Recognition of a helix and loop on a bacterial protein by a nanobody

A phenylalanine stood midway along the target's binding helix, flanked by two glycines and two methionines, with acidic residues at one end and a proline-rich loop beyond the other. The target was a bacterial pyridoxamine 5'-phosphate oxidase N-terminal domain-containing protein, and the binder was a nanobody. All structures and binding effects described here were computed, and none was measured.

Target sequence: MNSKEKIVEVMKKHNLMSIATVDENQMPKVRSVDYAMGEDESTLYFITHKFTDKVGEIKANPNVYISIDEDGKSMEELSKMMYLKASGKAYIAETEEEMGKIFGAIMTKFPHLKDLPGEPTDFLGIKVELDTVKLTDNNVSFGHTEEVSYR

Starting nanobody: EVQLQASGGGFVQPGGSLRLSCAASGATSGVFLMGWFRQAPGKEREFVSAILRSSDDTHYYADSVKGRFTISRDNSKNTVYLQMNSLRAEDTATYYCAWLKFSSAGRVYRYWGQGTQVTVSS

Structure prediction before any mutation:
Amino acid sequence: MNSKEKIVEVMKKHNLMSIATVDENQMPKVRSVDYAMGEDESTLYFITHKFTDKVGEIKANPNVYISIDEDGKSMEELSKMMYLKASGKAYIAETEEEMGKIFGAIMTKFPHLKDLPGEPTDFLGIKVELDTVKLTDNNVSFGHTEEVSYR
Amino acid sequence: EVQLQASGGGFVQPGGSLRLSCAASGATSGVFLMGWFRQAPGKEREFVSAILRSSDDTHYYADSVKGRFTISRDNSKNTVYLQMNSLRAEDTATYYCAWLKFSSAGRVYRYWGQGTQVTVSS
């Protein structure tokens, strides 16, 4: 598999990513979000509540860093893991088309997501456009790193 | 404010077909996604299908219905359809339409229709 195909495999395998933002005091903040792939492996989508800290942080500074990984429970599992981290920019969806694609992708991946709305809600769609992805593929050698830049 | 009227449910044999309709009235400006959820007795409500309101008509299906169900829309009538073919016993559920609306204030509103019952049984 080439690096792009490995990145897609990691993104399809997992449901959560960690996303780091920068707050008004230039301090890093991180949390997990449920994500879906966007148009390709360079775009990730998630939905979040308008009044969370991350929304204000993204509005003020769109630069983000993400990771998609999991724990290995044995040396055998660790030696076969692929995982990734990436720099990117996050944008709040502003058009009907952007909102529809984000919500459609999330609903498809998470068909039982209970916090999607029955009442007026303050949920927003977020698009993350990745700049540089660093993939680790322990199958090649432990800590083997491959890099793809989309900018 | 959007009001939704779902219809077209019924009683059908396995392998049969039904067509659901969901008509909207009220202030539909800003609607961006229109779709269907279902809930079988004793189970959680689950996503079935959705379609964008935009002219490119991008659409989505849950894996359990791909190839059997087709979503479509008629924006001039503010109506979304779900054509359900090759129906199976596990498709038995109450089907709910839902429309998502985006306001200029950046808020998302979801409107539910009343459920319509689909029963697939010999």

Residues are numbered sequentially along each chain, without an antibody numbering scheme. At the start, the binder's Phe32, Leu33, Leu100 and Val108 gathered around that phenylalanine, the target's Phe103. The binder's third hypervariable loop, CDR3, also ran along target residues Leu116 to Asp122.

1. Ala105→Gly was evaluated in the binder's CDR3, and this variant was predicted to bind more strongly than the starting design. The alanine's backbone had hydrogen-bonded to the target's Lys50, which the glycine only grazed, and the binder's Glu44 lost a salt bridge to the target's Lys114. These losses did not explain the gain, although glycine may have eased the loop's turn. Gly105 was carried forward.

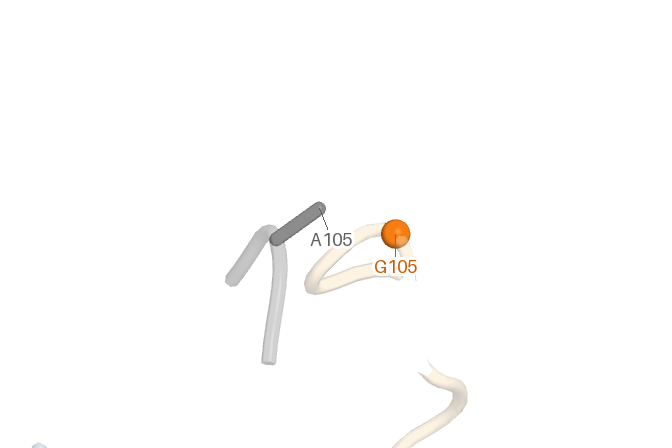
Ala105→Gly, with the old side chain gray and the new orange; target residues, blue in the close-ups, were too distant to draw here. Each close-up shows one of several predicted models, with close polar atoms joined by dashes; the text goes by what most predictions agree on, which may be fewer bonds.

2. Phe32→Leu, in CDR1, seemed to diminish predicted affinity greatly. The ring had lain across the target's Glu96, Met99, Gly100 and Phe103, whereas the leucine variant could not be placed reliably. Glycine leaves a helix face open to a flat ring, and leucine perhaps covered that surface poorly. Phe32 stayed.

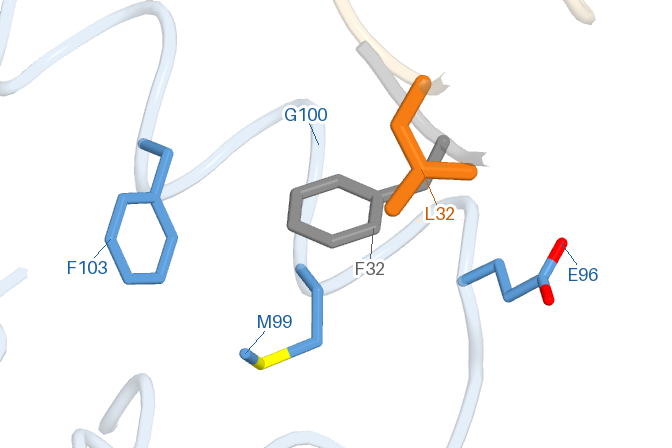
Phe32→Leu beside the target's Glu96, Met99, Gly100 and Phe103.

3. For Asp56→Ser in CDR2 with Gly105→Asp in CDR3, the prediction was tighter binding than the best design so far. Asp56 had formed a salt bridge with the target's Lys101 but also sat near the like-charged Glu97. Neither new residue held a lasting contact. Elsewhere, the binder's Val31 met Glu96, Ser54 met Glu97 and Glu46 hydrogen-bonded to His112, while Phe32 lost much of its helix contact. Relief of repulsion may have helped, but the two replacements could not be separated. Both were kept.

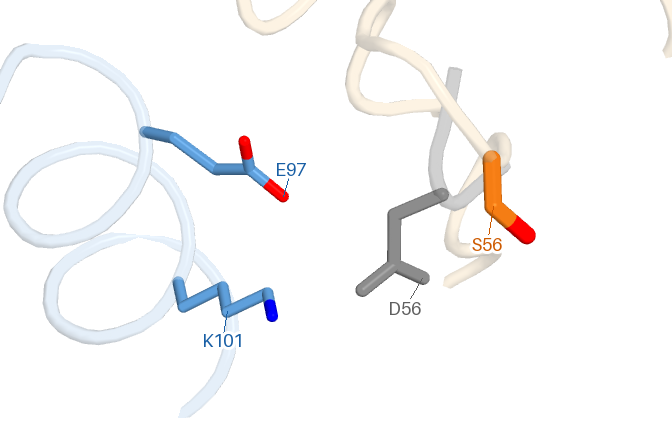
Asp56→Ser near the target's Glu97 and Lys101.

4. Once Ser55→Asp was introduced in CDR2, binding was expected to decrease relative to the best design so far. The serine had brushed the target's Glu97; the aspartate made no persistent contact, and the binder's Val31, Ser54 and Phe102 lost contacts with Glu96 or Glu97. A carboxylate was plausibly unwelcome beside this acidic pair. Ser55 was retained.

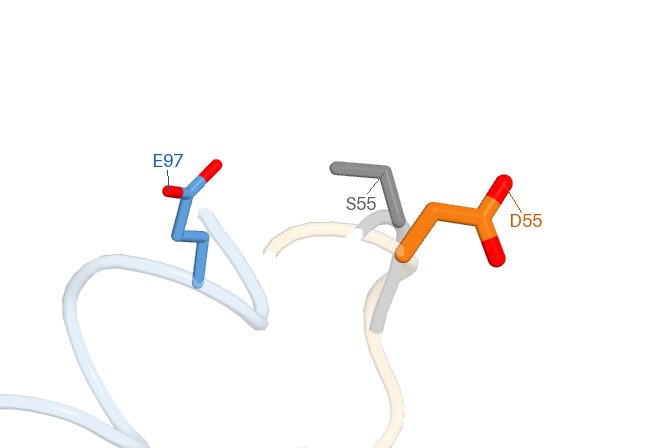
Ser55→Asp near the target's Glu97.

5. Thr58→Arg, also in CDR2, probably left the binder holding the target far less tightly, according to the prediction. Threonine had only skirted the target's Lys101. Arginine reached a salt bridge with the target's Glu39 but pressed its positive charge against Lys101, which the binder's Leu52 no longer touched. Repulsion and crowding apparently outweighed the new ion pair, and Thr58 remained.

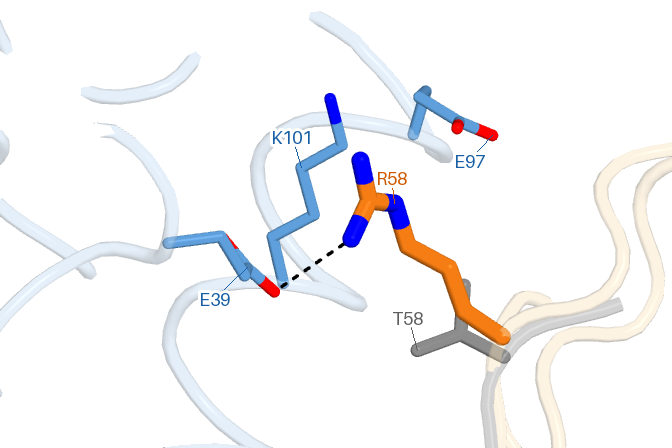
Thr58→Arg among the target's Glu39, Glu97 and Lys101.

6. The variant with Val31→Lys in CDR1 and Gly106→Val in CDR3 was predicted to bind much less strongly. Val31 had rested against the target's Glu96, and Gly106 had lightly touched Thr121 and Phe123. No dependable complex emerged. A branched side chain may have crowded the loop where glycine fitted, but the lysine could equally have contributed. Neither was adopted.

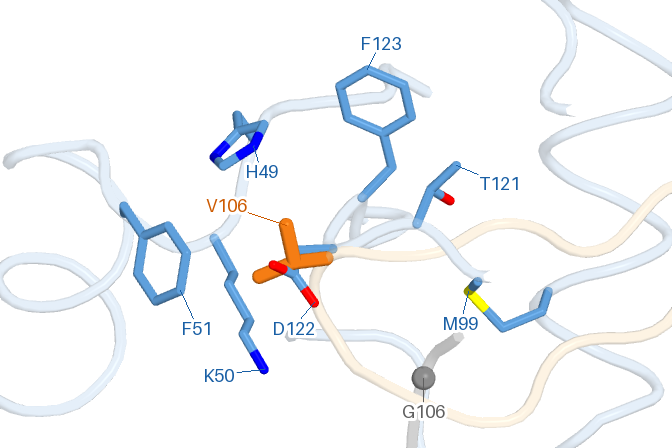
Gly106→Val, laid onto the earlier design's pose, near target residues including Lys50, Thr121, Asp122 and Phe123.

7. Val31→Ile was evaluated with Val108→Pro in CDR3, and the modelled binding was weaker than that of the best design so far. Val108 had nestled against the target's Phe103 and Pro117 while pairing its backbone with Thr121. Proline kept a backbone hydrogen bond but exchanged those nonpolar partners for Met99, and Ile31 scarcely reached Glu96. Poorer cover of Phe103 was one possible cause. Both valines stayed.

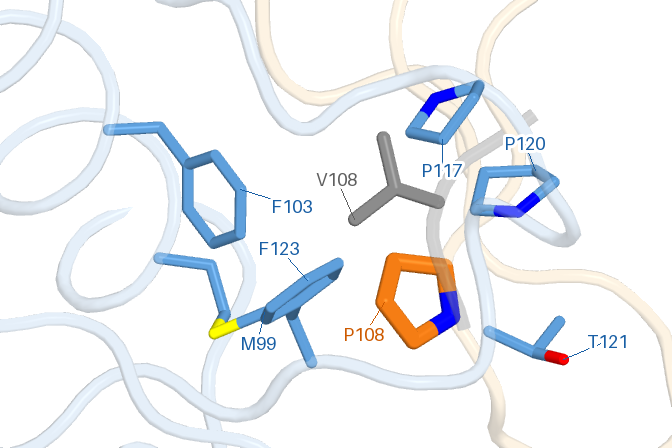
Val108→Pro among the target's Met99, Phe103, Pro117, Thr121 and Phe123.

8. Val108→Phe with its neighbour Tyr109→Ser seemed to lower predicted affinity sharply. Phe108 touched the target's Met99 and Phe103 but lost Pro117 and the backbone bond to Thr121. Ser109 gave up the tyrosine's contact with the target's Pro120. The bulky ring may have prised the two backbones apart, although this round did not isolate it. The pair was discarded.

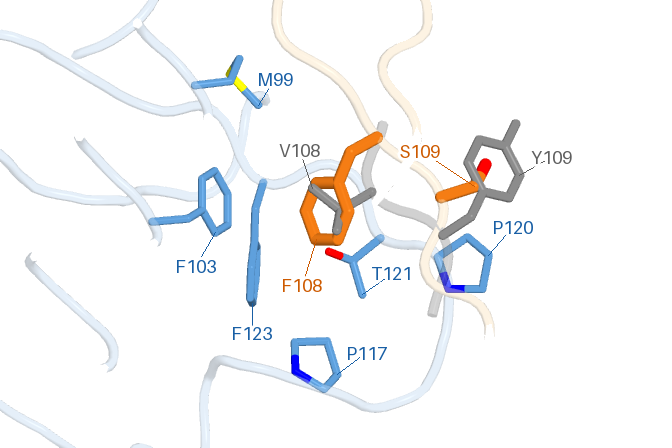
Val108→Phe and Tyr109→Ser with the target's Met99, Phe103, Pro117, Pro120 and Thr121.

9. For Val31→Asn with Val108→Leu, the computed outcome was far looser binding than the best design so far. Leucine kept the backbone bond and touched the target's Met99, Phe103, Thr121 and Phe123, but lost Pro117. The binder's Phe102 drew away from Phe103, and Asn31 only grazed Glu96. Broader contact at position 108 thus did not ensure a better design. Valine's compact shape may have suited the site, though every alternative had come with a second replacement. Neither change was kept.

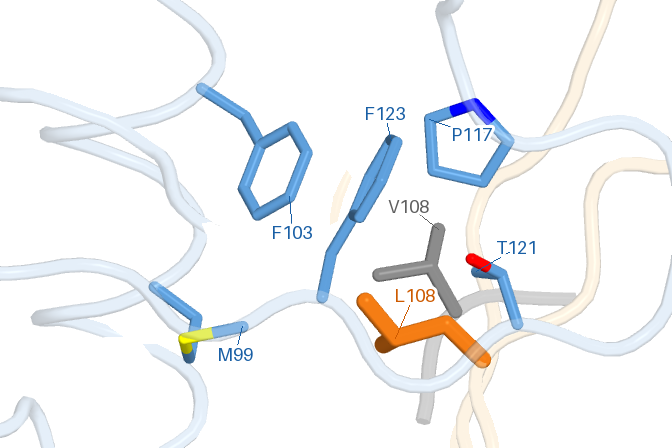
Val108→Leu among the target's Met99, Phe103, Pro117, Thr121 and Phe123.

10. With Leu52→Phe in CDR2 and Ser104→Asp in CDR3, binding was expected to fall steeply. Leu52 had fitted against the target's Gly100 and Lys101, and Ser104 had lain at the edge of Glu96. The variant's position on the target was uncertain. Either excess bulk against the helix or an acid beside Glu96 could have been responsible, and both were dropped.

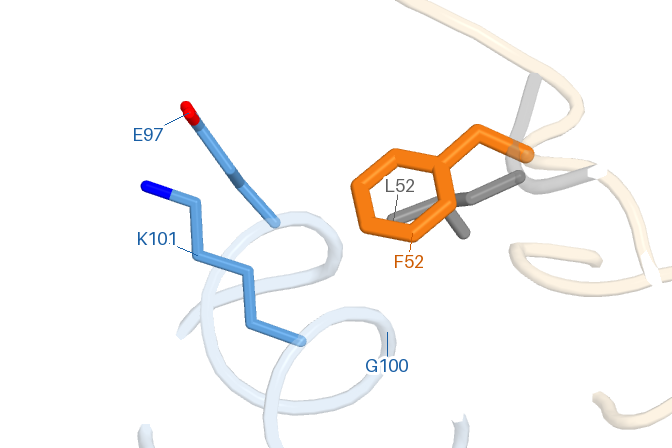
Leu52→Phe beside the target's Glu97, Gly100 and Lys101.

11. Val31→Tyr with Phe102→Tyr in CDR3 probably loosened the modelled binding. Phe102 had spanned the target's Glu96, Met99, Gly100 and Phe103, but Tyr102 kept only Met99, and Tyr31 hardly met Glu96. The added hydroxyl at position 102 may have suited this largely nonpolar patch poorly, though the blame could not be assigned. The best design so far stood.

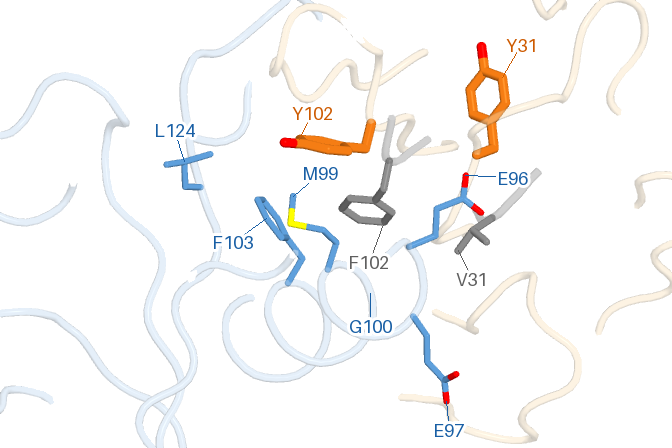
Phe102→Tyr and Val31→Tyr near the target's Glu96, Glu97, Met99, Gly100 and Phe103.

12. The variant with Leu33→Arg in CDR1 and Leu100→Tyr in CDR3 was predicted to bind far less strongly. Both leucines had faced the target's Phe103 and Met107, Leu33 closely and Leu100 loosely. No credible arrangement was found for the variant. Burying a charge or a larger, polar-tipped ring against these hydrophobic residues was likely costly, and the leucines remained.

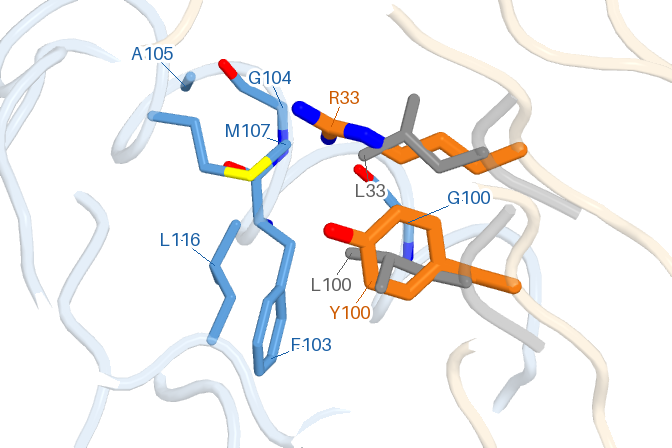
Leu33→Arg and Leu100→Tyr, laid onto the earlier design's pose, near target residues including Phe103, Met107 and Leu116.

13. Arg107→Ala was evaluated with Tyr109→Ser, both in CDR3, and predicted binding was about as strong as in the best design so far. Arg107 had formed a salt bridge with the target's Asp122 and touched Pro120, but lay near the positive Lys50. Alanine simply rested against Asp122, while Ser109 left Pro120 and brushed Thr121. Lost attraction and lost repulsion may have cancelled. The tolerance of Ser109 also cast suspicion on Phe108 in round 8. Neither replacement was carried forward.

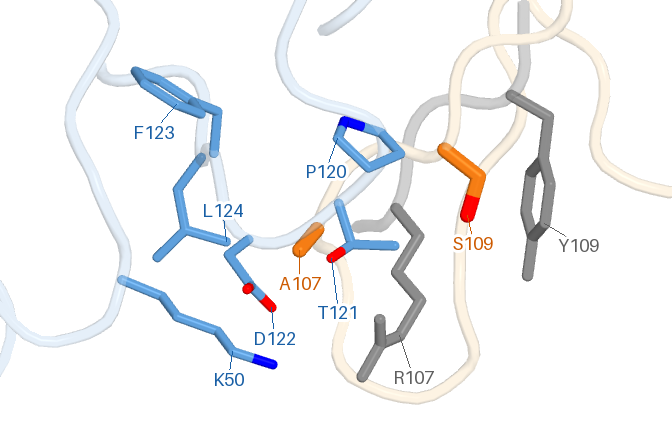
Arg107→Ala and Tyr109→Ser near the target's Lys50, Pro120, Thr121 and Asp122.

14. Tyr109→Ala alone seemed to leave predicted affinity intact. The ring's contact with the target's Pro120 gave way to a faint one with Gly118, and the binder's Phe37 gained contact with Met107. The ring evidently contributed little on balance, but with no gain the tyrosine stayed.

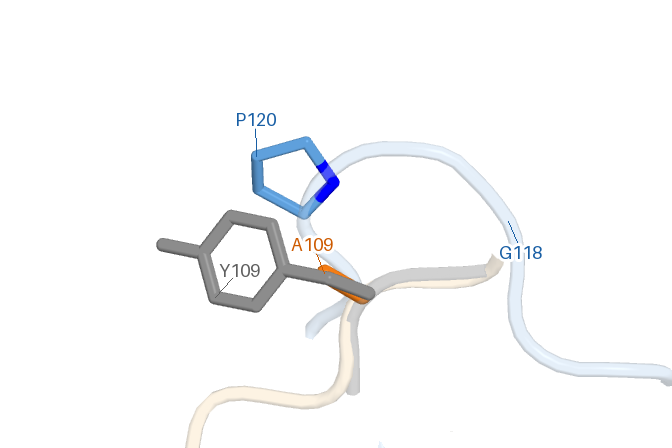
Tyr109→Ala near the target's Gly118 and Pro120.

15. For Tyr109→Ala with Arg110→Ser, again in CDR3, the prediction was tighter binding than the best design so far. Arg110 had stretched along the target's Leu116, Pro117 and Gly118. Serine kept the Leu116 contact and the hydrogen bond to the Pro117 backbone, while Ala109 met Pro120. Since Ala109 alone had been neutral, the gain pointed to Ser110, at least beside that alanine. A short side chain perhaps made the same bond without confining a long, charged one. Both were kept.

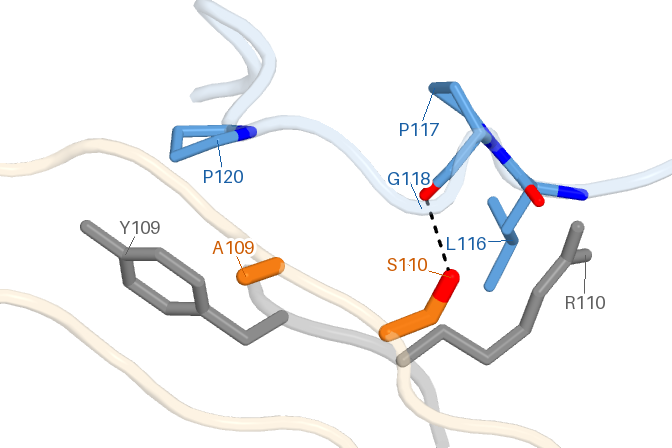
Arg110→Ser and Tyr109→Ala along the target's Leu116, Pro117, Gly118 and Pro120.

The design from round 15 was the best overall. It carried Ser56, Asp105, Ala109 and Ser110, had a confidently modelled interface, and was predicted to bind far better than the start.

Final nanobody: EVQLQASGGGFVQPGGSLRLSCAASGATSGVFLMGWFRQAPGKEREFVSAILRSSSDTHYYADSVKGRFTISRDNSKNTVYLQMNSLRAEDTATYYCAWLKFSSDGRVASYWGQGTQVTVSS

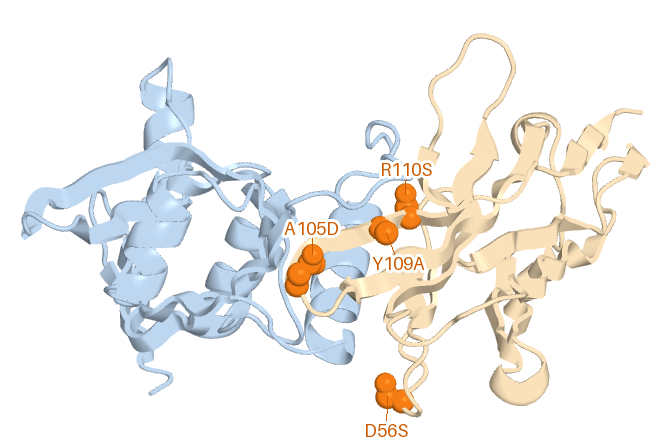
The final complex, with the target pale blue, the binder pale orange and side chains that differ from the start as orange spheres.

The predictions favored a close-fitting nonpolar cover for the target's helix from Met99 to Met107. The binder supplied an aromatic ring at position 32, the clearest single requirement, with leucines at 33, 52 and 100 and phenylalanine at 102. Its framework residues Phe37 and Phe47, never varied, extended this cover over Met107 and on to Pro111. Along the target's loop, the predictions favored a compact Val108 pairing its backbone with Thr121, and a small hydrogen-bonding Ser110 next to an Ala109 that needed no ring. They disfavored acids in CDR2 near the target's Glu97 and an arginine against Lys101, even where a salt bridge was on offer. Less certainly, because the replacements came in pairs, they disfavored added bulk at binder positions 31, 52, 106 and 108, and charged or polar groups facing the target's Phe103.